# Shaping a nanobody against an archaeal CoA-binding protein

The target is a CoA-binding protein from Archaea, possibly a single domain of it.

Target sequence: MRIAIIGASKNREKFSNKAVRAYKENHHVVFPVNPNEREIEGLACYNSVFEIPLDIDAASIYLPPALGIKVADDIIKKKIKKVYLNPGSESDEIIRKLKKKRIQVLQECSIKAIGIDPEKYK

Starting nanobody: QVQLQESGGGLVQPGGSLRLSCAASGFTSSIGVMRWYRQAPGEEREFVAFILVESGYSNYADSVKGRFTISRDNGKNTLYLQMNSLKPEDTAVYFCVAVDYENLPSWGQGTQVTVSS

Predicted complex (target, then binder):
Amino acid sequence: MRIAIIGASKNREKFSNKAVRAYKENHHVVFPVNPNEREIEGLACYNSVFEIPLDIDAASIYLPPALGIKVADDIIKKKIKKVYLNPGSESDEIIRKLKKKRIQVLQECSIKAIGIDPEKYK
Amino acid sequence: QVQLQESGGGLVQPGGSLRLSCAASGFTSSIGVMRWYRQAPGEEREFVAFILVESGYSNYADSVKGRFTISRDNGKNTLYLQMNSLKPEDTAVYFCVAVDYENLPSWGQGTQVTVSS
Repeated sequence: MRIAIIGASKNREKFSNKAVRAYKENHHVVFPVNPNEREIEGLACYNSVFEIPLDIDAASIYLPPALGIKVADDIIKKKIKKVYLNPGSESDEIIRKLKKKRIQVLQECSIKAIGIDPEKYK
Repeated sequence: QVQLQESGGGLVQPGGSLRLSCAASGFTSSIGVMRWYRQAPGEEREFVAFILVESGYSNYADSVKGRFTISRDNGKNTLYLQMNSLKPEDTAVYFCVAVDYENLPSWGQGTQVTVSS
């Protein structure tokens, strides 16, 4: 599937970087999103999900709730229908906003959601 | 596979202009985004500008905004970078990059731009 990793990091110790690597290694097409980066793990990095030139099947959010709510608008505008809210990114506001637009919201680690142990990645 | 060939680099005085070209060949129908990067000696590659192939939407790094313009030639798969009001700090090797629908970048070999009196 095509997945956007929102809040992706170049720091390999961060779970958002491990998510890029885990999804890429498991044959997903990965779109890192971080306005401060242009390339992460050999993949092009985008300022926002709206700038991605393809339809996106899922978004995985690694942002604190205050930033996540602004990204919710971009997700809705991009017509993404499935969102992972990783630990620490959840808020009642983002969940209600996404569910109101009939977007599937999964409050879980997106790496574990594909059957991968995040501790496999250094 | 996409092959990229940059041209148009050279020596120019401060305040001058150059137009860089990047010809794309091979599986160009797979390209979704084209970008310019630059690299000064001893530094990491720095983003300059991008353009989305289908929509033509473009944006720029703050350091070049208002001075540089990215564009494409319809039907020839050629990317351009018009560089105006050049400064010594614009001196770098400039790379054309094509990003496919699997989000994998392909890099050109680079063209040298030198801004010096």

The site spans target strand residues Val29 to Pro32, loop residues between Arg38 and Tyr46, helical Phe50 and Glu51, and the following Pro53 and Leu54. All structures and binding outcomes here are computed, not measured in any assay.

Numbering is sequential along each chain, not an antibody scheme. Residues belong to the binder unless marked as the target's. The parent sequence is the best design so far.

## CDR3 and the target loop

Pro105 in CDR3 grazes target Glu39, Gly42, Leu43 and Ala44. Is the P105L variant predicted to bind better, worse or the same?

Prediction: Far better, and it becomes the parent sequence. Leu105 packs against target Glu39 and Ala44, the pose shifts, and Arg35 gains a salt bridge to target Glu51. Leucine probably fills space that proline cannot reach.

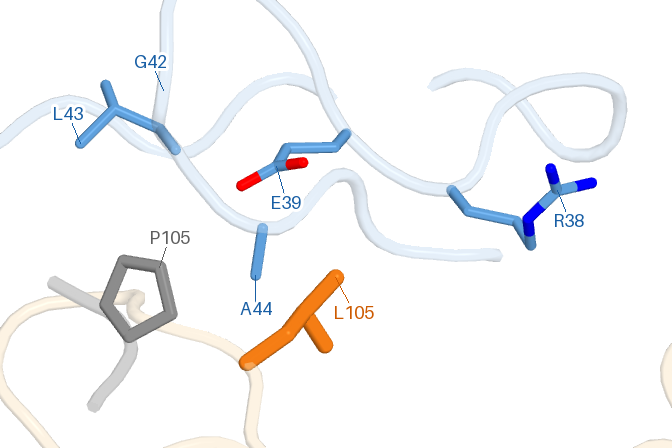
P105L, with the old side chain gray, the new one orange, and target residues including Glu39 and Ala44 blue. Each close-up shows one of several predicted models, with close polar atoms joined by dashes; the text counts only contacts that most of the models share.

## CDR1 and CDR3 across the site

Gly32 in CDR1 brushes target Pro53, while Tyr101 in CDR3 rests on target Pro53 and Leu54. How does G32A/Y101W compare with the parent sequence in predicted affinity?

Prediction: It falls far short. Ala32 makes no steady contact and Trp101 keeps only target Leu54, so uncovering the proline may be the cost.

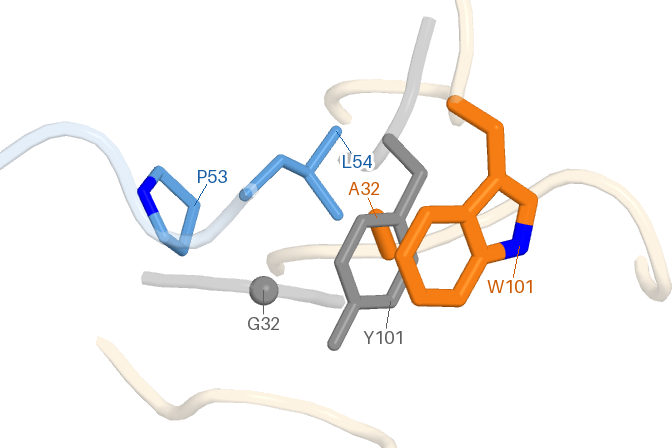
G32A/Y101W beside target Pro53 and Leu54.

Val33 in CDR1 contacts target Glu51 and Pro53, and Val99 in CDR3 meets target Ala44. Does V33A/V99I weaken modelled binding?

Prediction: No, it is about unchanged, and the parent sequence stays. Ala33 loses its contacts, Ile99 keeps target Ala44, and a shifted pose moves Arg35 from target Glu51 to the backbone of target Arg38. Gains and losses may cancel.

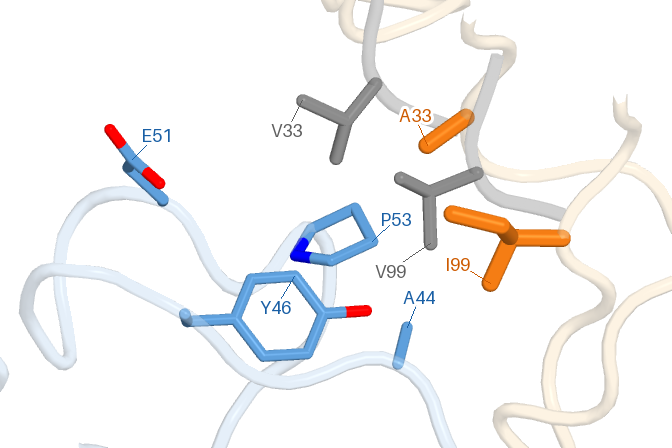
V33A/V99I with target Ala44, Glu51 and Pro53.

Asn103 in CDR3 hydrogen-bonds to target Tyr46 and the backbone of target Val30 and Ala44, and lies against target Phe31, Leu43 and Tyr46. Does N103W enhance predicted binding?

Prediction: No, it greatly reduces binding. No reliable pose emerges, probably because tryptophan is too bulky and cannot reproduce the small amide's hydrogen bonds.

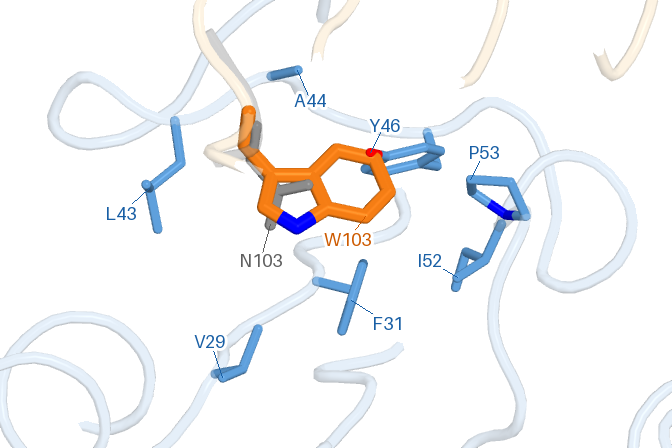
N103W laid onto the parent pose, near target Phe31, Ala44 and Tyr46.

Gly32 only skims target Pro53. Is G32S expected to bind better, worse or the same?

Prediction: Worse. Ser32 finds no lasting contact, and Arg35 loses its salt bridge. Serine may restrict the loop without adding any packing.

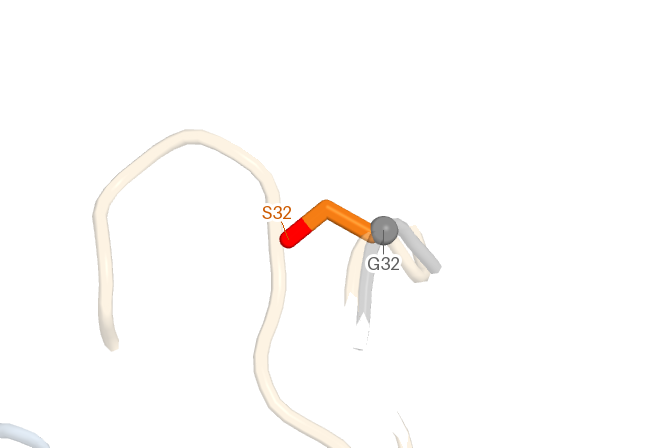
G32S with the old binder laid onto the new pose and no target residue close enough to draw.

Gly32 and Leu104 lightly touch target Pro53 and Gly42 respectively, Asn103 holds its hydrogen bonds, and Leu105 meets target Glu39 and Ala44. How does G32T/N103Y/L104F/L105I compare in predicted affinity?

Prediction: It falls far below the parent sequence. The binder cannot be placed with confidence. Losing Asn103 is a plausible cause, though these mutations cannot be separated.

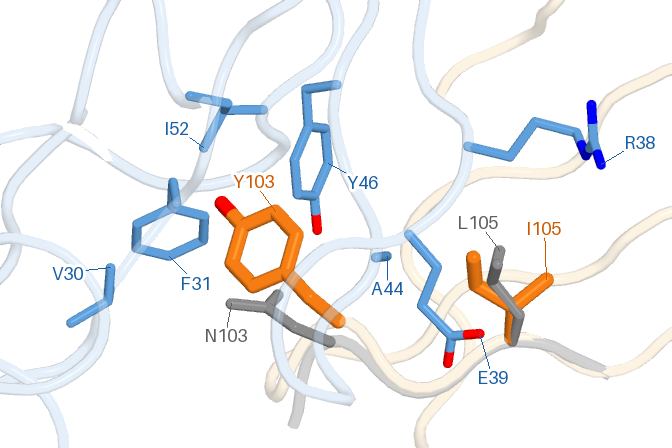
N103Y and L105I laid onto the parent pose, near target Phe31, Glu39 and Tyr46.

## The three CDRs, from target helix to strand

In CDR2, Phe50 rests on target Glu51 and Tyr57 on target Phe50, while Asn103 and Leu105 both engage target Ala44. Does F50L/Y57L/N103L/L105V weaken modelled binding?

Prediction: Yes, greatly. No dependable pose remains. Leu103 is close to asparagine in size but lacks its polar group, which may matter alongside the loss of aromatic packing.

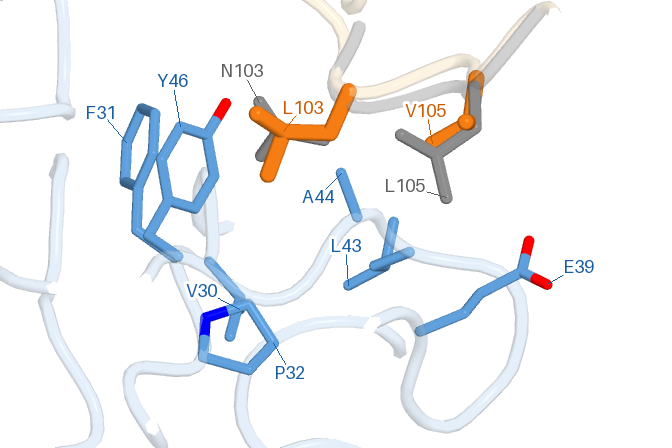
N103L and L105V laid onto the parent pose, near target Val30, Ala44 and Tyr46.

Gly32 grazes target Pro53, and Val99 sits against target Ala44. Does G32T/V99I enhance predicted binding?

Prediction: Yes, and both mutations are carried forward. Thr32 packs against target Pro53, Ile99 keeps target Ala44, and Asn103 regains packing and a hydrogen bond there, although Arg35 loses its salt bridge. Threonine's branched side chain may supply contact that alanine and serine do not, but neither mutation is tested alone.

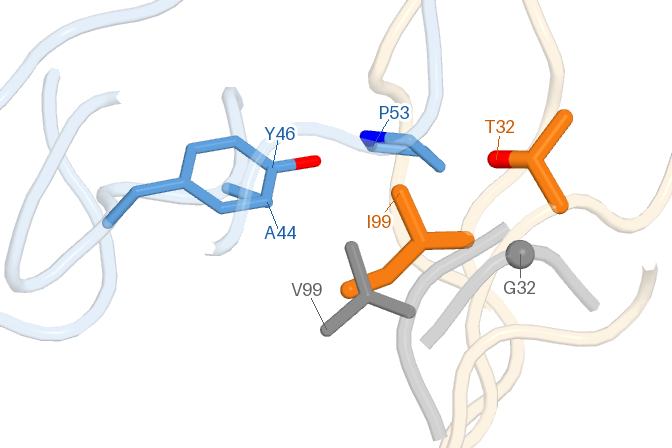
G32T/V99I with target Ala44, Tyr46 and Pro53.

Leu52 in CDR2 contacts target Pro53, and Tyr57 now has no steady partner. Tyr101 brushes target Val29 and Leu54, and Glu102 brushes target Val29 and Leu43. Is L52T/Y57L/Y101L/E102Y expected to bind better, worse or the same?

Prediction: Better, making it the new parent sequence. Thr52 keeps target Pro53, Leu57 skims target Phe50, Leu101 settles on target Leu54, and Tyr102 on target Val29. Closer hydrophobic contact by CDR3 plausibly contributes.

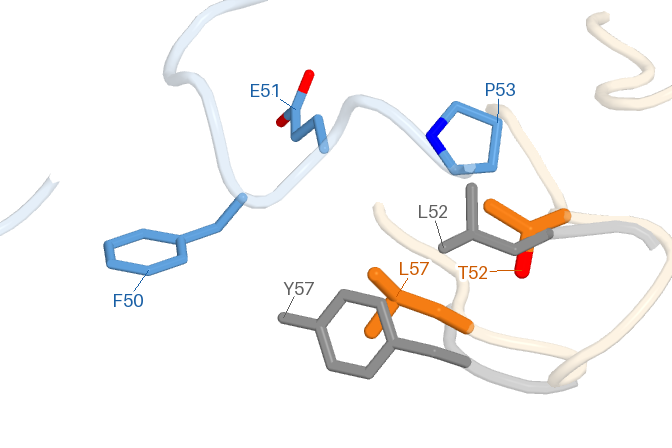
L52T and Y57L beside target Phe50, Glu51 and Pro53.

## Around target Val29, Ala44 and Pro53

Thr32 now only grazes target Pro53 and Leu54, while Tyr102 covers target Val29. How does T32H/Y102N compare with the parent sequence in predicted affinity?

Prediction: It falls far short. His32 packs against both target residues, but Asn102 merely skims target Val29 and Leu43. Arg35 also loses hydrogen bonds to the backbone of target Arg38 and Cys45. New bonds from Leu105 to target Gly42 and from Trp107 to target Glu39 apparently cannot compensate.

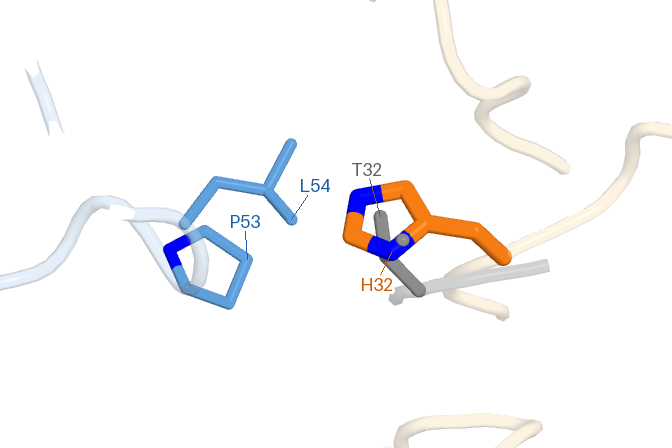
T32H beside target Pro53 and Leu54.

Tyr102 lies on target Val29, and Leu105 on target Glu39, Leu43 and Ala44. Does Y102F/L105I weaken modelled binding?

Prediction: Yes, sharply. Phe102 hardly reaches target Val29. Ile105 keeps leucine's contacts and adds a backbone bond to target Gly42, yet Arg35 again loses its hydrogen bonds. Even conservative mutations seem able to disturb contacts elsewhere.

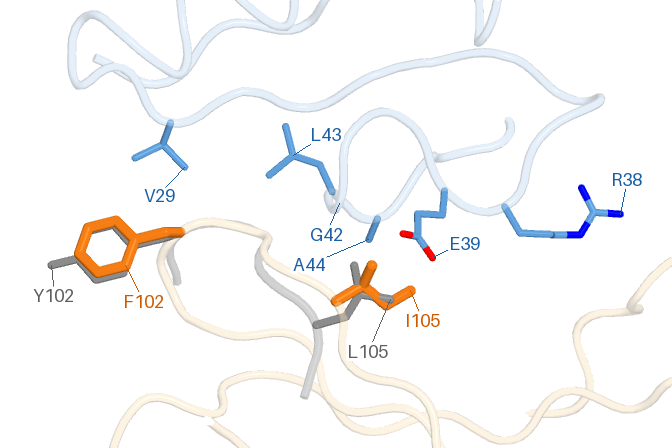
Y102F/L105I with target Val29, Glu39 and Gly42.

Thr32 brushes target Pro53 and Leu54, and Val33 presses against that proline. Does T32G/V33L enhance predicted binding?

Prediction: No, it greatly reduces binding. Gly32 loses contact while Leu33 stays on target Pro53. The Arg35 bonds again give way to bonds with target Gly42 and Glu39, apparently a poor exchange.

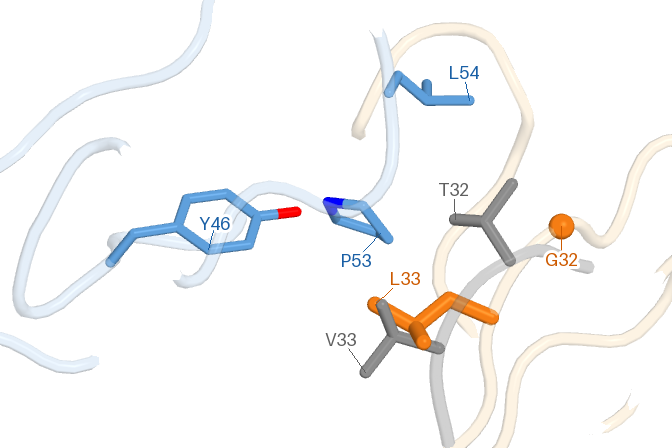
T32G/V33L with target Tyr46, Pro53 and Leu54.

Thr32 skims target Pro53 and Leu54, while Phe50, Ile99 and Tyr102 contact target Glu51, Ala44 and Val29 respectively. Is T32Q/F50V/I99V/Y102V expected to bind better, worse or the same?

Prediction: Far worse. Val99 and Val102 keep their partners, but Gln32 only brushes target Leu54, Val50 loses contact, and Val33 and Thr52 no longer pack against target Pro53. This side of the interface appears to loosen.

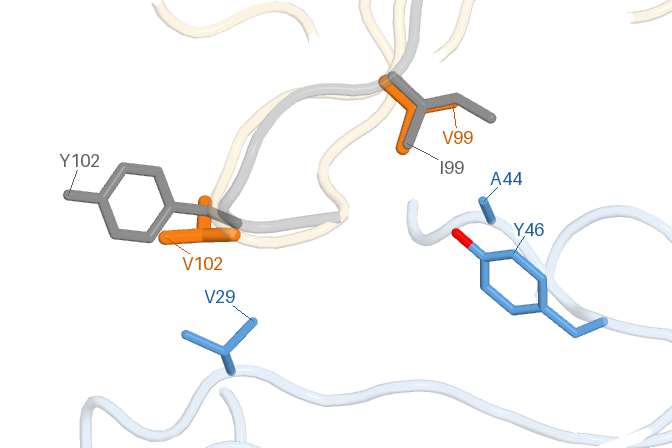
I99V and Y102V with target Val29, Ala44 and Tyr46.

## The CDR3 contacts and their flanks

Leu57 grazes target Phe50, and Leu104 grazes target Gly42 and Leu43. Asn103 bonds to target Val30, Ala44 and Tyr46, and Leu105 lies along the target loop. How does L57I/N103Y/L104F/L105Y compare in predicted affinity?

Prediction: It trails the parent sequence by far. No trustworthy pose results; consecutive aromatic residues may crowd the site while removing the amide's bonds.

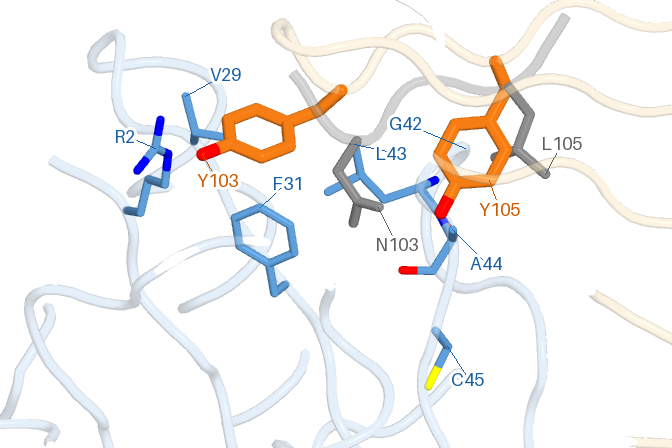
N103Y and L105Y laid onto the parent pose, near target Phe31, Leu43 and Ala44.

Thr32 skims target Pro53, Val33 rests on it, Phe50 meets target Glu51, and Leu105 covers target Glu39, Leu43 and Ala44. Does T32F/V33L/F50R/L105M weaken modelled binding?

Prediction: Yes, it is weaker. Phe32 packs against target Pro53 and Leu54, and Met105 keeps leucine's contacts while bonding to target Gly42. However, Leu33 only brushes target Tyr46, Arg50 scarcely reaches target Glu51 despite their opposite charges, and Arg35 loses its hydrogen bonds. These losses probably dominate.

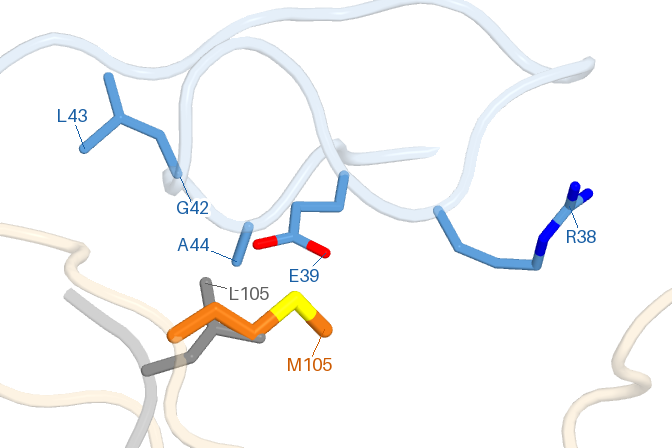
L105M beside target Glu39, Gly42, Leu43 and Ala44.

Asn103 bonds to target Tyr46 and the backbone of target Val30 and Ala44. Does N103D enhance predicted binding?

Prediction: No, it greatly reduces binding. No reliable pose survives. Aspartate has nearly the same shape, but its charged side chain cannot donate hydrogen bonds, suggesting that the target backbone needs a donor here.

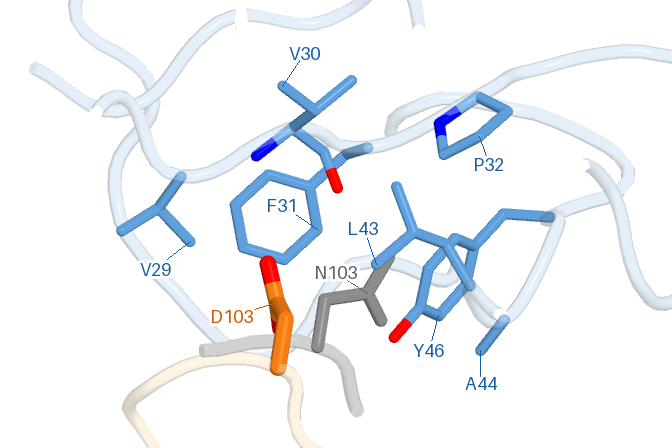
N103D laid onto the parent pose, near target Val30, Ala44 and Tyr46.

Val33, Leu101 and Tyr102 contact target Pro53, Leu54 and Val29 respectively, and Asn103 holds its hydrogen-bond network. Is V33F/L101F/Y102S/N103S expected to bind better, worse or the same?

Prediction: Far worse. The pose is too uncertain for contacts to explain why, though Ser103 may be too short to replace the amide.

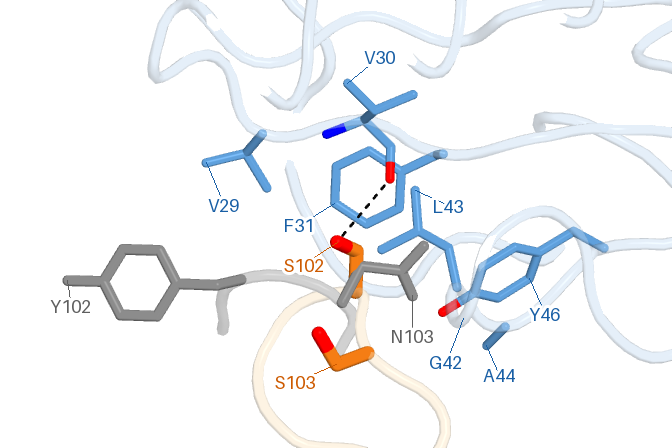
Y102S and N103S laid onto the parent pose, near target Val29, Val30 and Tyr46.

## The whole interface

The best design carries G32T/L52T/Y57L/V99I/Y101L/E102Y/P105L. It has a confidently modelled interface and is predicted to bind far better than the start.

Final sequence: QVQLQESGGGLVQPGGSLRLSCAASGFTSSITVMRWYRQAPGEEREFVAFITVESGLSNYADSVKGRFTISRDNGKNTLYLQMNSLKPEDTAVYFCVAIDLYNLLSWGQGTQVTVSS

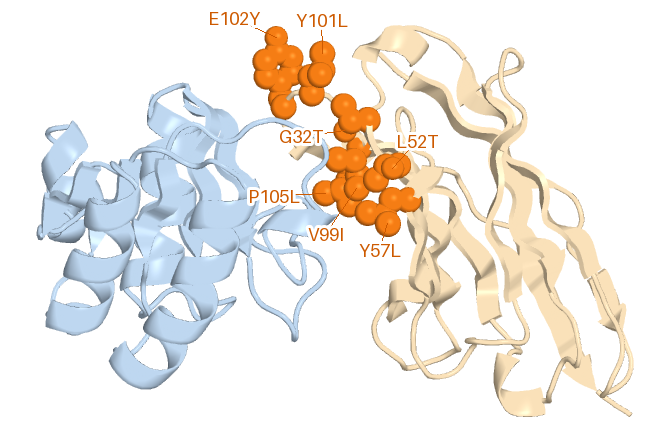
The final complex, with the target pale blue, the binder pale orange and side chains that differ from the start as orange spheres.

The predictions favor asparagine at binder position 103, bonding to target Val30, Ala44 and Tyr46; every variant replacing it loses a reliable pose. They also favor leucine at 105 against the target loop, the only gain traced to a single mutation.

Around these, they favor Ile99, Leu101 and Tyr102 on the nonpolar target residues Ala44, Leu54 and Val29, compact Thr32, Val33 and Thr52 near target Pro53, and aromatic Phe50 against target Glu51, though this evidence comes from combined mutations. They disfavor bulk or negative charge at 103, reduced packing around target Pro53 or Val29, and combinations that trade Arg35's hydrogen bonds for a backbone bond to target Gly42.